The binding site on Prp, a ribosomal processing cysteine protease from unclassified Mycoplasmatales, poses a problem of mixed chemistry. Its largely helical surface sets greasy side chains among polar ones, and a binder must cover the former without leaving the latter buried and unpaired.

Target sequence: MTCLLYKLDKKNNFQCITIKGHANYTKTKKDIVCAAISAITNGTVNFLQLHYENDCKIYYQSANISIYPLNNNFECQLCLRLMFYQLENIANFYPDYLKISNTQIFERVT

Starting design, a 72-residue minibinder: SSEEEKFLLLLISFHQVMLKVIASGGSELSEEVNEMLDDFIESGEEFIKESSSPKAAKVVKDMVDLAKEMRN

Predicted structure:
């Protein structure tokens, strides 16, 4: 099961997105769903590294990919919004394969 | 299923072409990118016509509408 964790700033720009993969125990027989998640995730990361390497910092750790925008570059944020919405569509249709969670504490009542 | 495969391939295809549109930065789209948009639109409209899932068809329609808006 893959998990996407994200935080937004006050202007609804992404502060970070972490994608955690752990697919070794459940619905691995639906290869096309896992392949779609991987294609969208890695496609976005590779594109950001190629075109926007000074606007986002990307960390690889074990089965995790973390994306940290360094500035609120409009095109970089659009790439992240696109990835998010496509992965959200997958999570909506295939909830056993992908869970999306907001880790933002800014949404708590103060 | 064949419908599920087509749906997921449409998500991937839209993602790929829209990354190229974003990288254009508001500049005129290349012939290659416009052809990719046209191919996506054609495939997406076929899916909408044939789909047995109103939910999937709506998602694809939203993508097709955006692609048409970018195409000009």
């Amino acid at each position: 099961m893959t998990c996407l964790l994200y935080k937004l700033d006050k202007k609804n720009n992404f502060q970070c997105i972490t994608i955690k993969g752990h697919a070794n125990y459940t619905k691995t027989k639906k290869d096309i769903v896992c392949a779609a998640i991987s294609a969208i995730t890695n496609g976005t990361v590779n594109f950001l590294q190629l075109h926007y390497e000074n606007d986002c910092k990307i960390y690889y750790q074990s089965a995790n990919i973390s994306i940290y925008p360094l500035n609120n570059n409009f095109e970089c944020q659009l790439c992240l919004r696109l990835m998010f919405y496509q992965l959200e569509n997958i999570a909506n249709f295939y909830p056993d394969y992908l869970k999306i969670s907001n880790t933002q504490i800014f949404e708590r009542v103060t | 299923s064949s419908e599920e495969e087509k749906f997921l391939l449409l998500l991937i295809s839209f993602h790929q072409v829209m990354l190229k549109v974003i990288a254009s930065g508001g500049s005129e789209l290349s012939e290659e990118v416009n052809e990719m948009l046209d191919d996506f639109i054609e495939s997406g409209e076929e899916f909408i016509k044939e789909s047995s899932s109103p939910k999937a068809a709506k998602v694809v329609k939203d993508m097709v509408d955006l692609a048409k808006e970018m195409r000009n």

Every structure and outcome here is a computed prediction, with no affinity measurement behind it. Each round makes substitutions in the incumbent, the best binder so far.

## Round 1: positions 15, 25 and 59

The binder's His15 hydrogen-bonds to target Thr44 and lies against Ile40, Thr44, Leu82 and Gln86. Binder Gly25 grazes target Glu75, and binder Val59 rests on target Phe93. True or false: His15Ile, Gly25Asn and Val59Trp together would cost predicted binding.

True, and heavily. No reliable bound arrangement emerges, so contacts cannot explain the loss. Isoleucine cannot make histidine's hydrogen bond, but any of the three could be responsible.

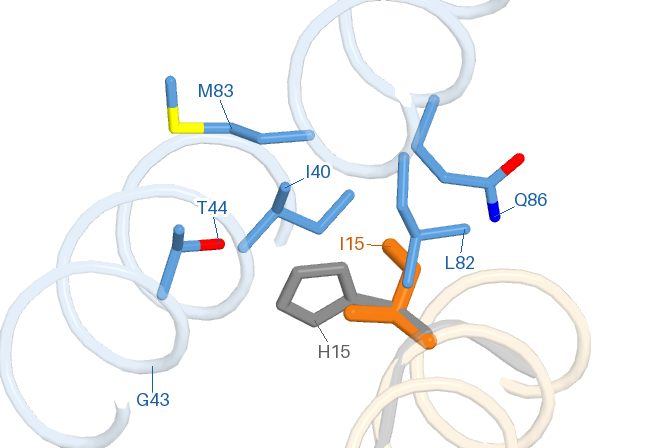
His15Ile, overlaid on the earlier design's pose near target Ile40, Thr44, Leu82 and Gln86, with the old side chain gray, the new one orange and target residues blue. In every panel, a dashed line is a polar contact in that particular model; the text follows the consensus of the predictions, so the two can differ.

## Round 2: positions 12, 56 and 63

Binder Ile12 covers target Ala36 and Ala39, while Ala56 meets the target's Phe93 and Met63 brushes its Gln86. Were the binder to carry Ile12Asp, Ala56Ser and Met63Ala, how would it fare?

Likely worse than the incumbent. Asp12 only skims the target, Ser56 keeps its contact, and Ala63 makes no lasting one. A charge facing a nonpolar patch is a plausible cause, though it is not tested alone.

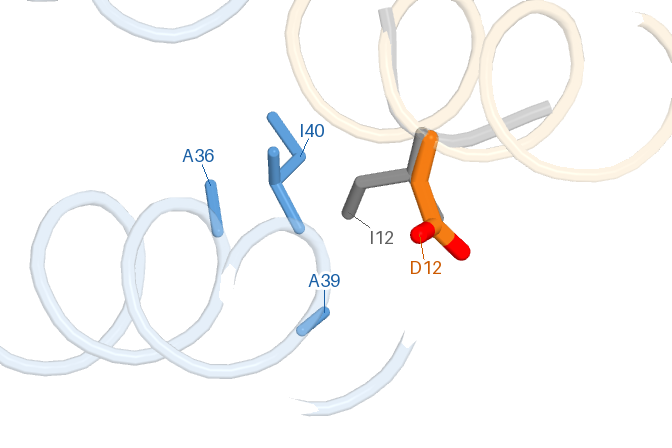
Ile12Asp beside target Ala36, Ala39 and Ile40.

## Round 3: positions 18, 19 and 22

Binder Met18 touches target Leu82. Leu19 sits against the target's Phe47, Cys79 and Leu82, and Ile22 against its Glu75, Leu78 and Cys79. What would you expect from Met18Phe, Leu19Val and Ile22Tyr?

Expect much weaker binding. Phe18 adds target Leu78, and Tyr22 adds the target's Phe47, Tyr52 and a hydrogen bond to the Glu75 backbone, but Val19 retains only Phe47. The new rings may fail to make up for the space valine leaves.

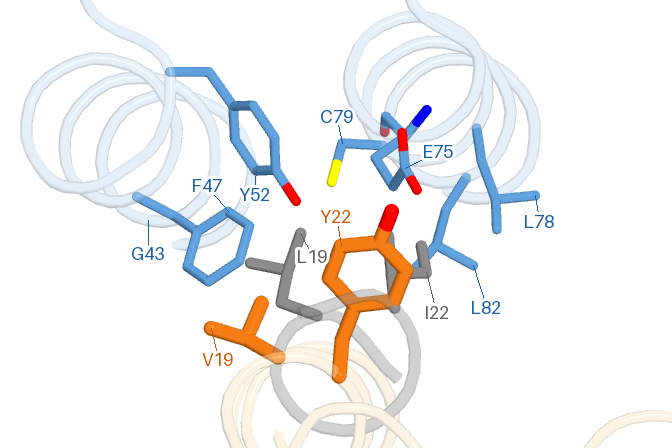
Ile22Tyr and Leu19Val among target Phe47, Tyr52, Glu75, Cys79 and Leu82.

## Round 4: positions 22, 56 and 59

Binder Ile22 lies along target Glu75, Leu78 and Cys79, while Ala56 and Val59 share target Phe93. Could Ile22Thr, Ala56Thr and Val59Met boost predicted affinity?

No, they likely reduce it sharply. All three keep their partners and Met59 adds target Asn89, so the contacts offer little explanation. Threonine may be too small and polar at 22.

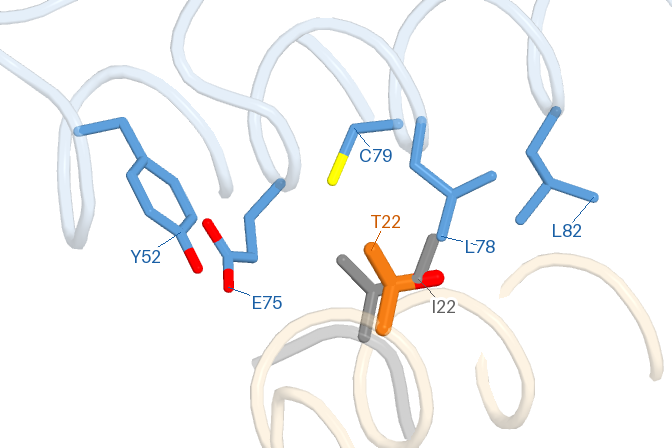
Ile22Thr facing target Glu75, Leu78 and Cys79.

## Round 5: position 8

Binder Leu8 nestles among target Ile32, Val33, Ala36, Ile90 and Tyr94. True or false: Leu8Tyr would weaken modelled binding.

True, by a wide margin. Tyrosine meets the same neighbours, which suggests a problem of fit: this enclosed, greasy pocket may not suit a large ring tipped with a hydroxyl.

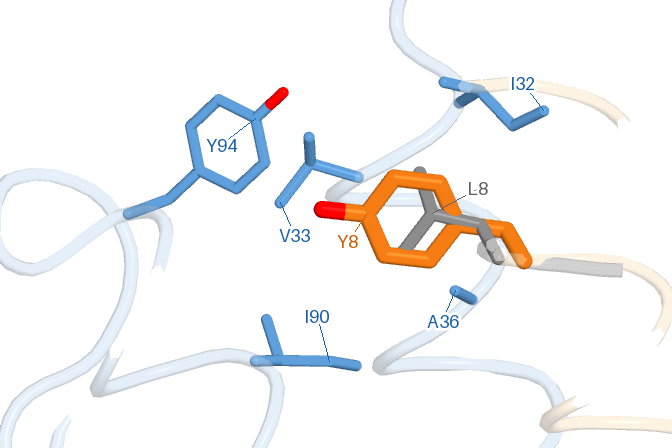
Leu8Tyr amid target Ile32, Val33, Ala36, Ile90 and Tyr94.

## Round 6: position 19

Binder Leu19 contacts target Phe47, Cys79 and Leu82. With Leu19Phe, how would the binder compare with the incumbent?

It is predicted to do worse. The ring keeps those partners and also reaches target Thr44. Leucine's shape probably matches this hollow more closely.

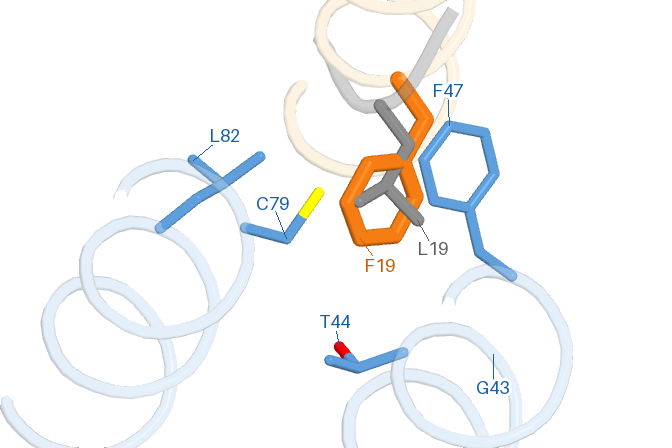
Leu19Phe near target Thr44, Phe47, Cys79 and Leu82.

## Round 7: position 15

Binder His15 hydrogen-bonds to target Thr44, with Ile40, Leu82 and Gln86 around it. What would you expect from His15Asn alone?

Expect stronger binding, probably. Asn15 keeps the hydrogen bond and the other three neighbours, while binder Ile12 now reaches target Ile40. A compact amide may satisfy the threonine and let the helix settle better. This design becomes the incumbent.

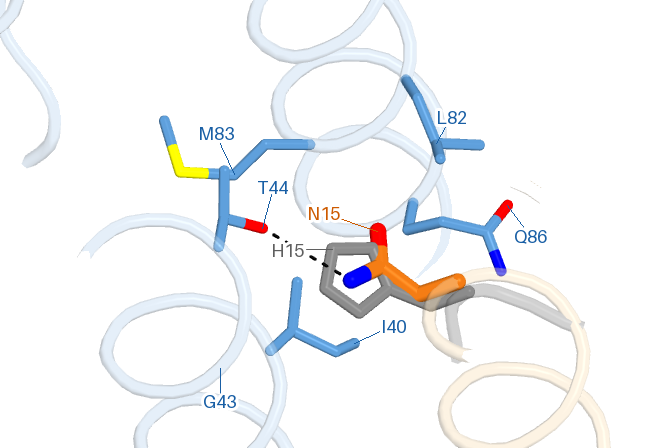
His15Asn beside target Ile40, Thr44, Leu82 and Gln86.

## Round 8: positions 19, 20 and 22

Binder Leu19 and Ile22 together cover target Phe47, Glu75, Leu78, Cys79 and Leu82, and binder Lys20 grazes that phenylalanine. Could Leu19Tyr, Lys20Pro and Ile22Val raise predicted affinity?

No, it likely falls steeply. Val22 keeps its partners, but Tyr19 leaves target Cys79 and hydrogen-bonds to Thr44, while binder Asn15 loses its own bond there. Competition for that threonine may contribute, as may a proline disrupting the helix.

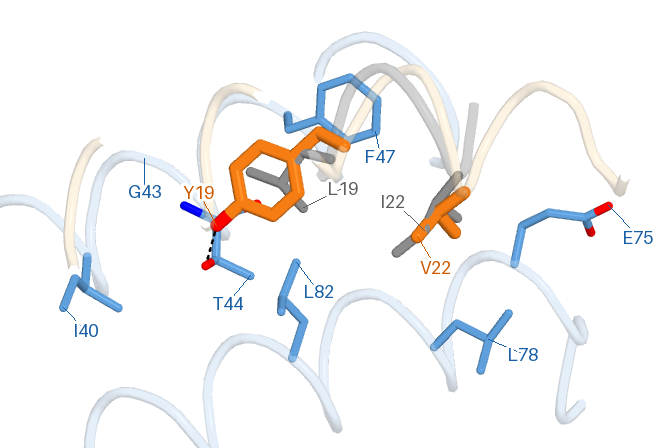
Leu19Tyr and Ile22Val with target Thr44, Phe47, Leu78 and Leu82.

## Round 9: position 59

Binder Val59, on the third helix, touches target Phe93. True or false: Val59Phe would cost predicted binding.

True, a great deal, although the ring keeps that contact and adds target Asn89. Tryptophan and methionine here also belong to much weaker designs, so room is probably limited.

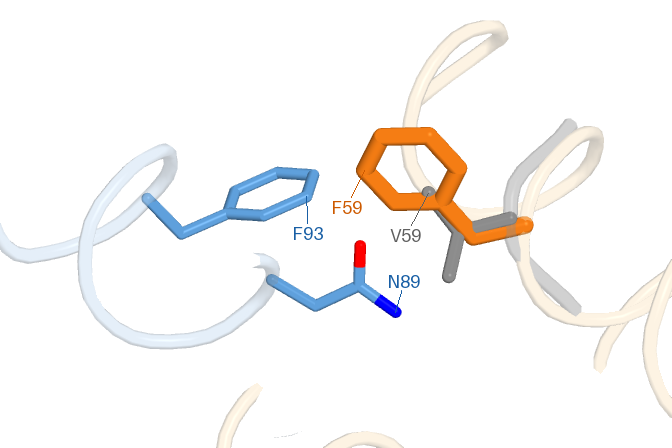
Val59Phe next to target Asn89 and Phe93.

## Round 10: position 56

Binder Ala56 also borders target Phe93. Were it to become methionine, as Ala56Met, how would the design fare?

Likely better than the incumbent, which it replaces. Met56 has the same partner, and binder Glu4 gains packing and a hydrogen bond with target Tyr94. The long, flexible side chain may cover the phenylalanine more fully.

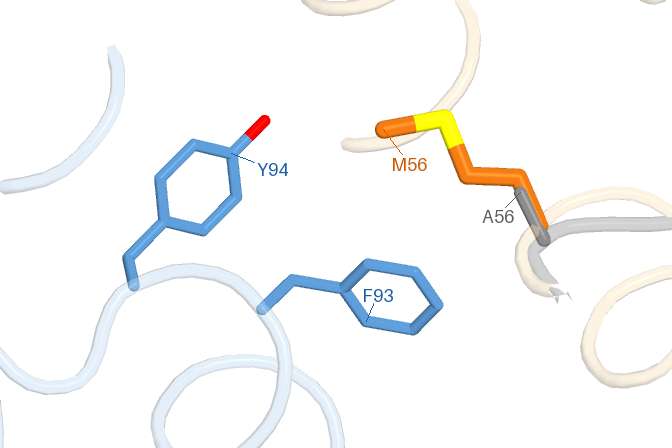
Ala56Met by target Phe93 and Tyr94.

## Round 11: position 5

Binder Glu5 makes only glancing contact with target Ile32. What should Glu5Ala do?

Expect roughly unchanged binding. Alanine has no persistent target contact, suggesting that the glutamate contributes little. The incumbent stays, with Glu5.

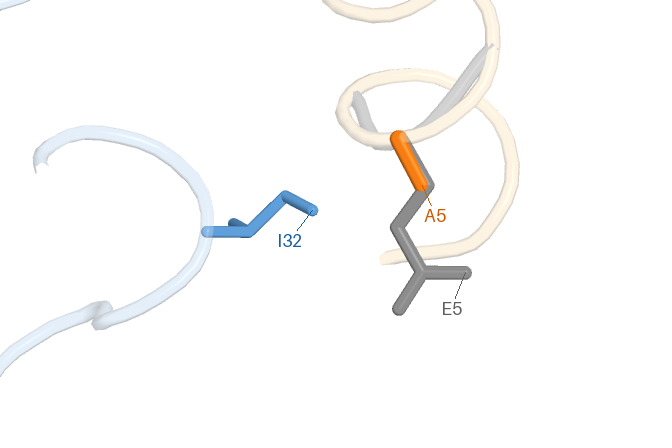
Glu5Ala near target Ile32.

## Round 12: position 4

Binder Glu4 forms a salt bridge with target Lys30, and both touches and hydrogen-bonds to Tyr94. Could Glu4Phe improve modelled binding?

No, it likely weakens it greatly. Phe4 still leans on the tyrosine but can make neither polar interaction, which probably accounts for the drop.

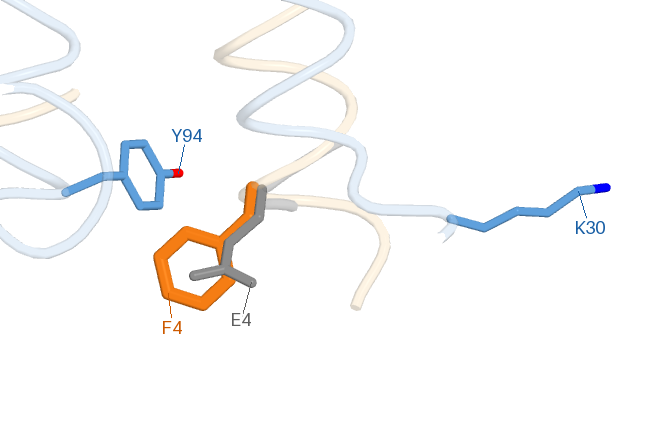
Glu4Phe with target Lys30 and Tyr94.

## Round 13: positions 4, 11 and 19

Binder Glu4 pairs with target Lys30 and Tyr94. Leu11 touches the target's Asn89 and Ile90 and makes a backbone hydrogen bond to its Gln86, while Leu19 meets its Phe47, Cys79 and Leu82. True or false: Glu4Pro, Leu11Ile and Leu19Phe would lower predicted affinity.

True, severely. Pro4 loses the polar links, Ile11 retains only target Gln86, and Phe19 spreads onto target Gly43 and Thr44 as binder Asn15 loses its hydrogen bond. Several losses probably add up.

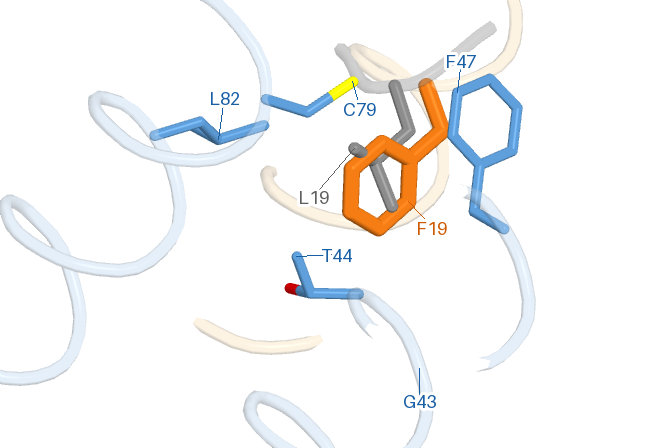
Leu19Phe among target Gly43, Thr44, Phe47, Cys79 and Leu82.

## Round 14: positions 7, 15 and 19

Binder Phe7 rests on target Phe93, Asn15 hydrogen-bonds to target Thr44, and Leu19 touches target Phe47, Cys79 and Leu82. How would a binder carrying Phe7Tyr, Asn15Phe and Leu19Ile fare?

Likely worse than the incumbent. Tyr7 gains a hydrogen bond to the backbone of target Asn89, but Phe15 cannot bond to the threonine and Ile19 misses the cysteine. Those losses may outweigh the gain.

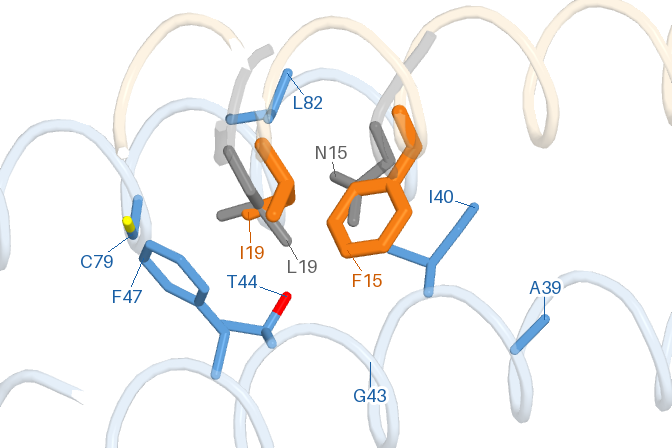
Asn15Phe and Leu19Ile facing target Ile40, Thr44, Phe47, Cys79 and Leu82.

## Round 15: position 11

Binder Leu11 lies against target Asn89 and Ile90, its backbone bonded to Gln86. What would you expect from Leu11Asn?

Expect far weaker binding. Asn11 adds hydrogen bonds to target Gln86 and Asn89 but gives up leucine's packing, and the binder loses its links to target Lys30 and Thr44. Nonpolar cover seems to matter here despite the polar neighbours.

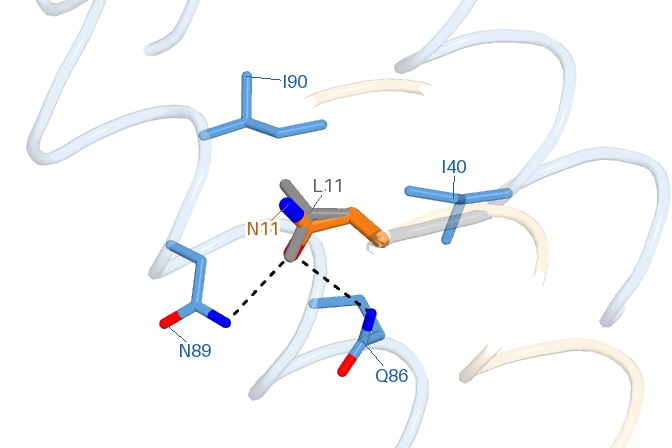
Leu11Asn beside target Gln86, Asn89 and Ile90.

## Round 16: positions 18, 23 and 63

Binder Met18 touches target Leu82, Ala23 meets target Phe47, and Met63 brushes target Gln86. Could Met18Leu, Ala23Phe and Met63Gln boost predicted affinity?

Yes, they likely do, and all three pass into the new incumbent. Leu18 keeps its partner, Phe23 extends to target His51 and Tyr52, and Gln63 touches target Tyr85 and hydrogen-bonds to Gln86. Both the aromatic packing and the polar pairing could help, but their shares cannot be separated.

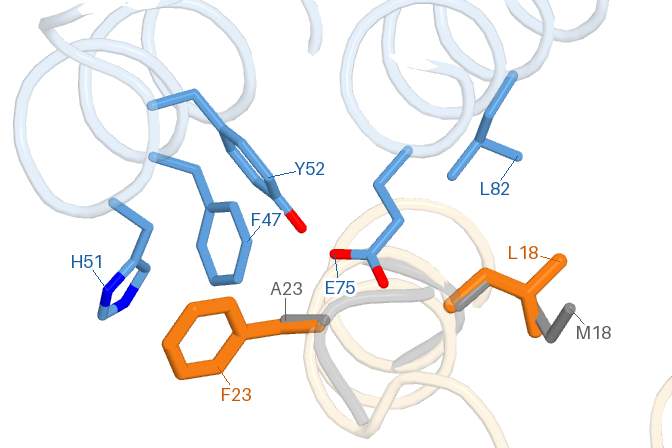
Ala23Phe and Met18Leu with target Phe47, His51, Tyr52 and Leu82.

## Round 17: position 14

Binder Phe14 sits on target Leu82. True or false: Phe14Trp would cost predicted binding.

True, and the loss is large. Trp14 only skims target Leu82 and Gln86, perhaps because the wider ring cannot seat itself as phenylalanine does.

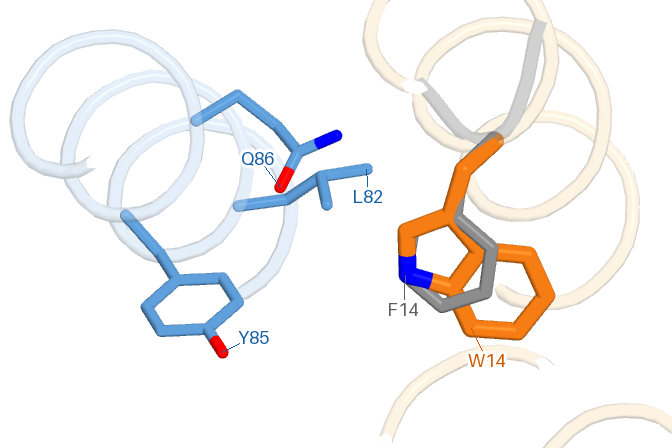
Phe14Trp near target Leu82, Tyr85 and Gln86.

## What the predictions favor

The best design comes from round 16 and carries His15Asn, Met18Leu, Ala23Phe, Ala56Met and Met63Gln. It is predicted to bind far better than the start, with a confidently modelled interface.

Final design: SSEEEKFLLLLISFNQVLLKVIFSGGSELSEEVNEMLDDFIESGEEFIKESSSPKMAKVVKDQVDLAKEMRN

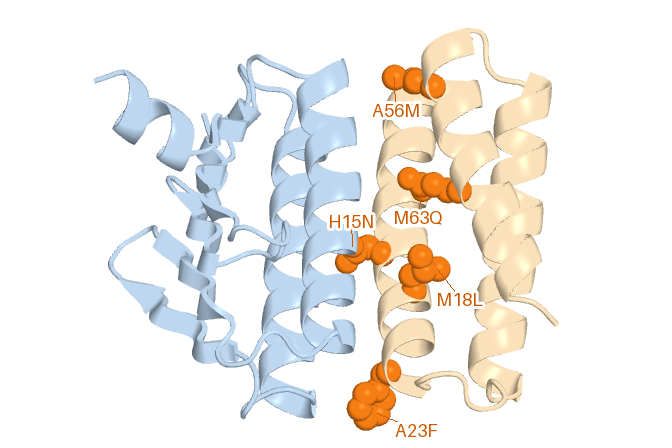
The final complex, with the target pale blue, the binder pale orange and side chains that differ from the start as orange spheres.

The binder's first helix carries most of the interface. The predictions favor leucine at 8, 11 and 19 and phenylalanine at 14, with isoleucine at 12 and 22 supported only by combined substitutions. They also favor two polar anchors: glutamate at 4 for target Lys30 and Tyr94, and asparagine at 15 for target Thr44.

Around target Phe93, alongside binder Phe7 and Lys55, they favor methionine at 56 and a compact valine at 59. Leu18, Phe23 and Gln63 are favored as a set, while binder position 5 tolerates alanine.

They count against larger rings at 8, 14, 19 and 59, a polar side chain at 11, and loss of the acid at 4. On this target, extra contacts often fail to improve predicted binding when they disturb an existing fit.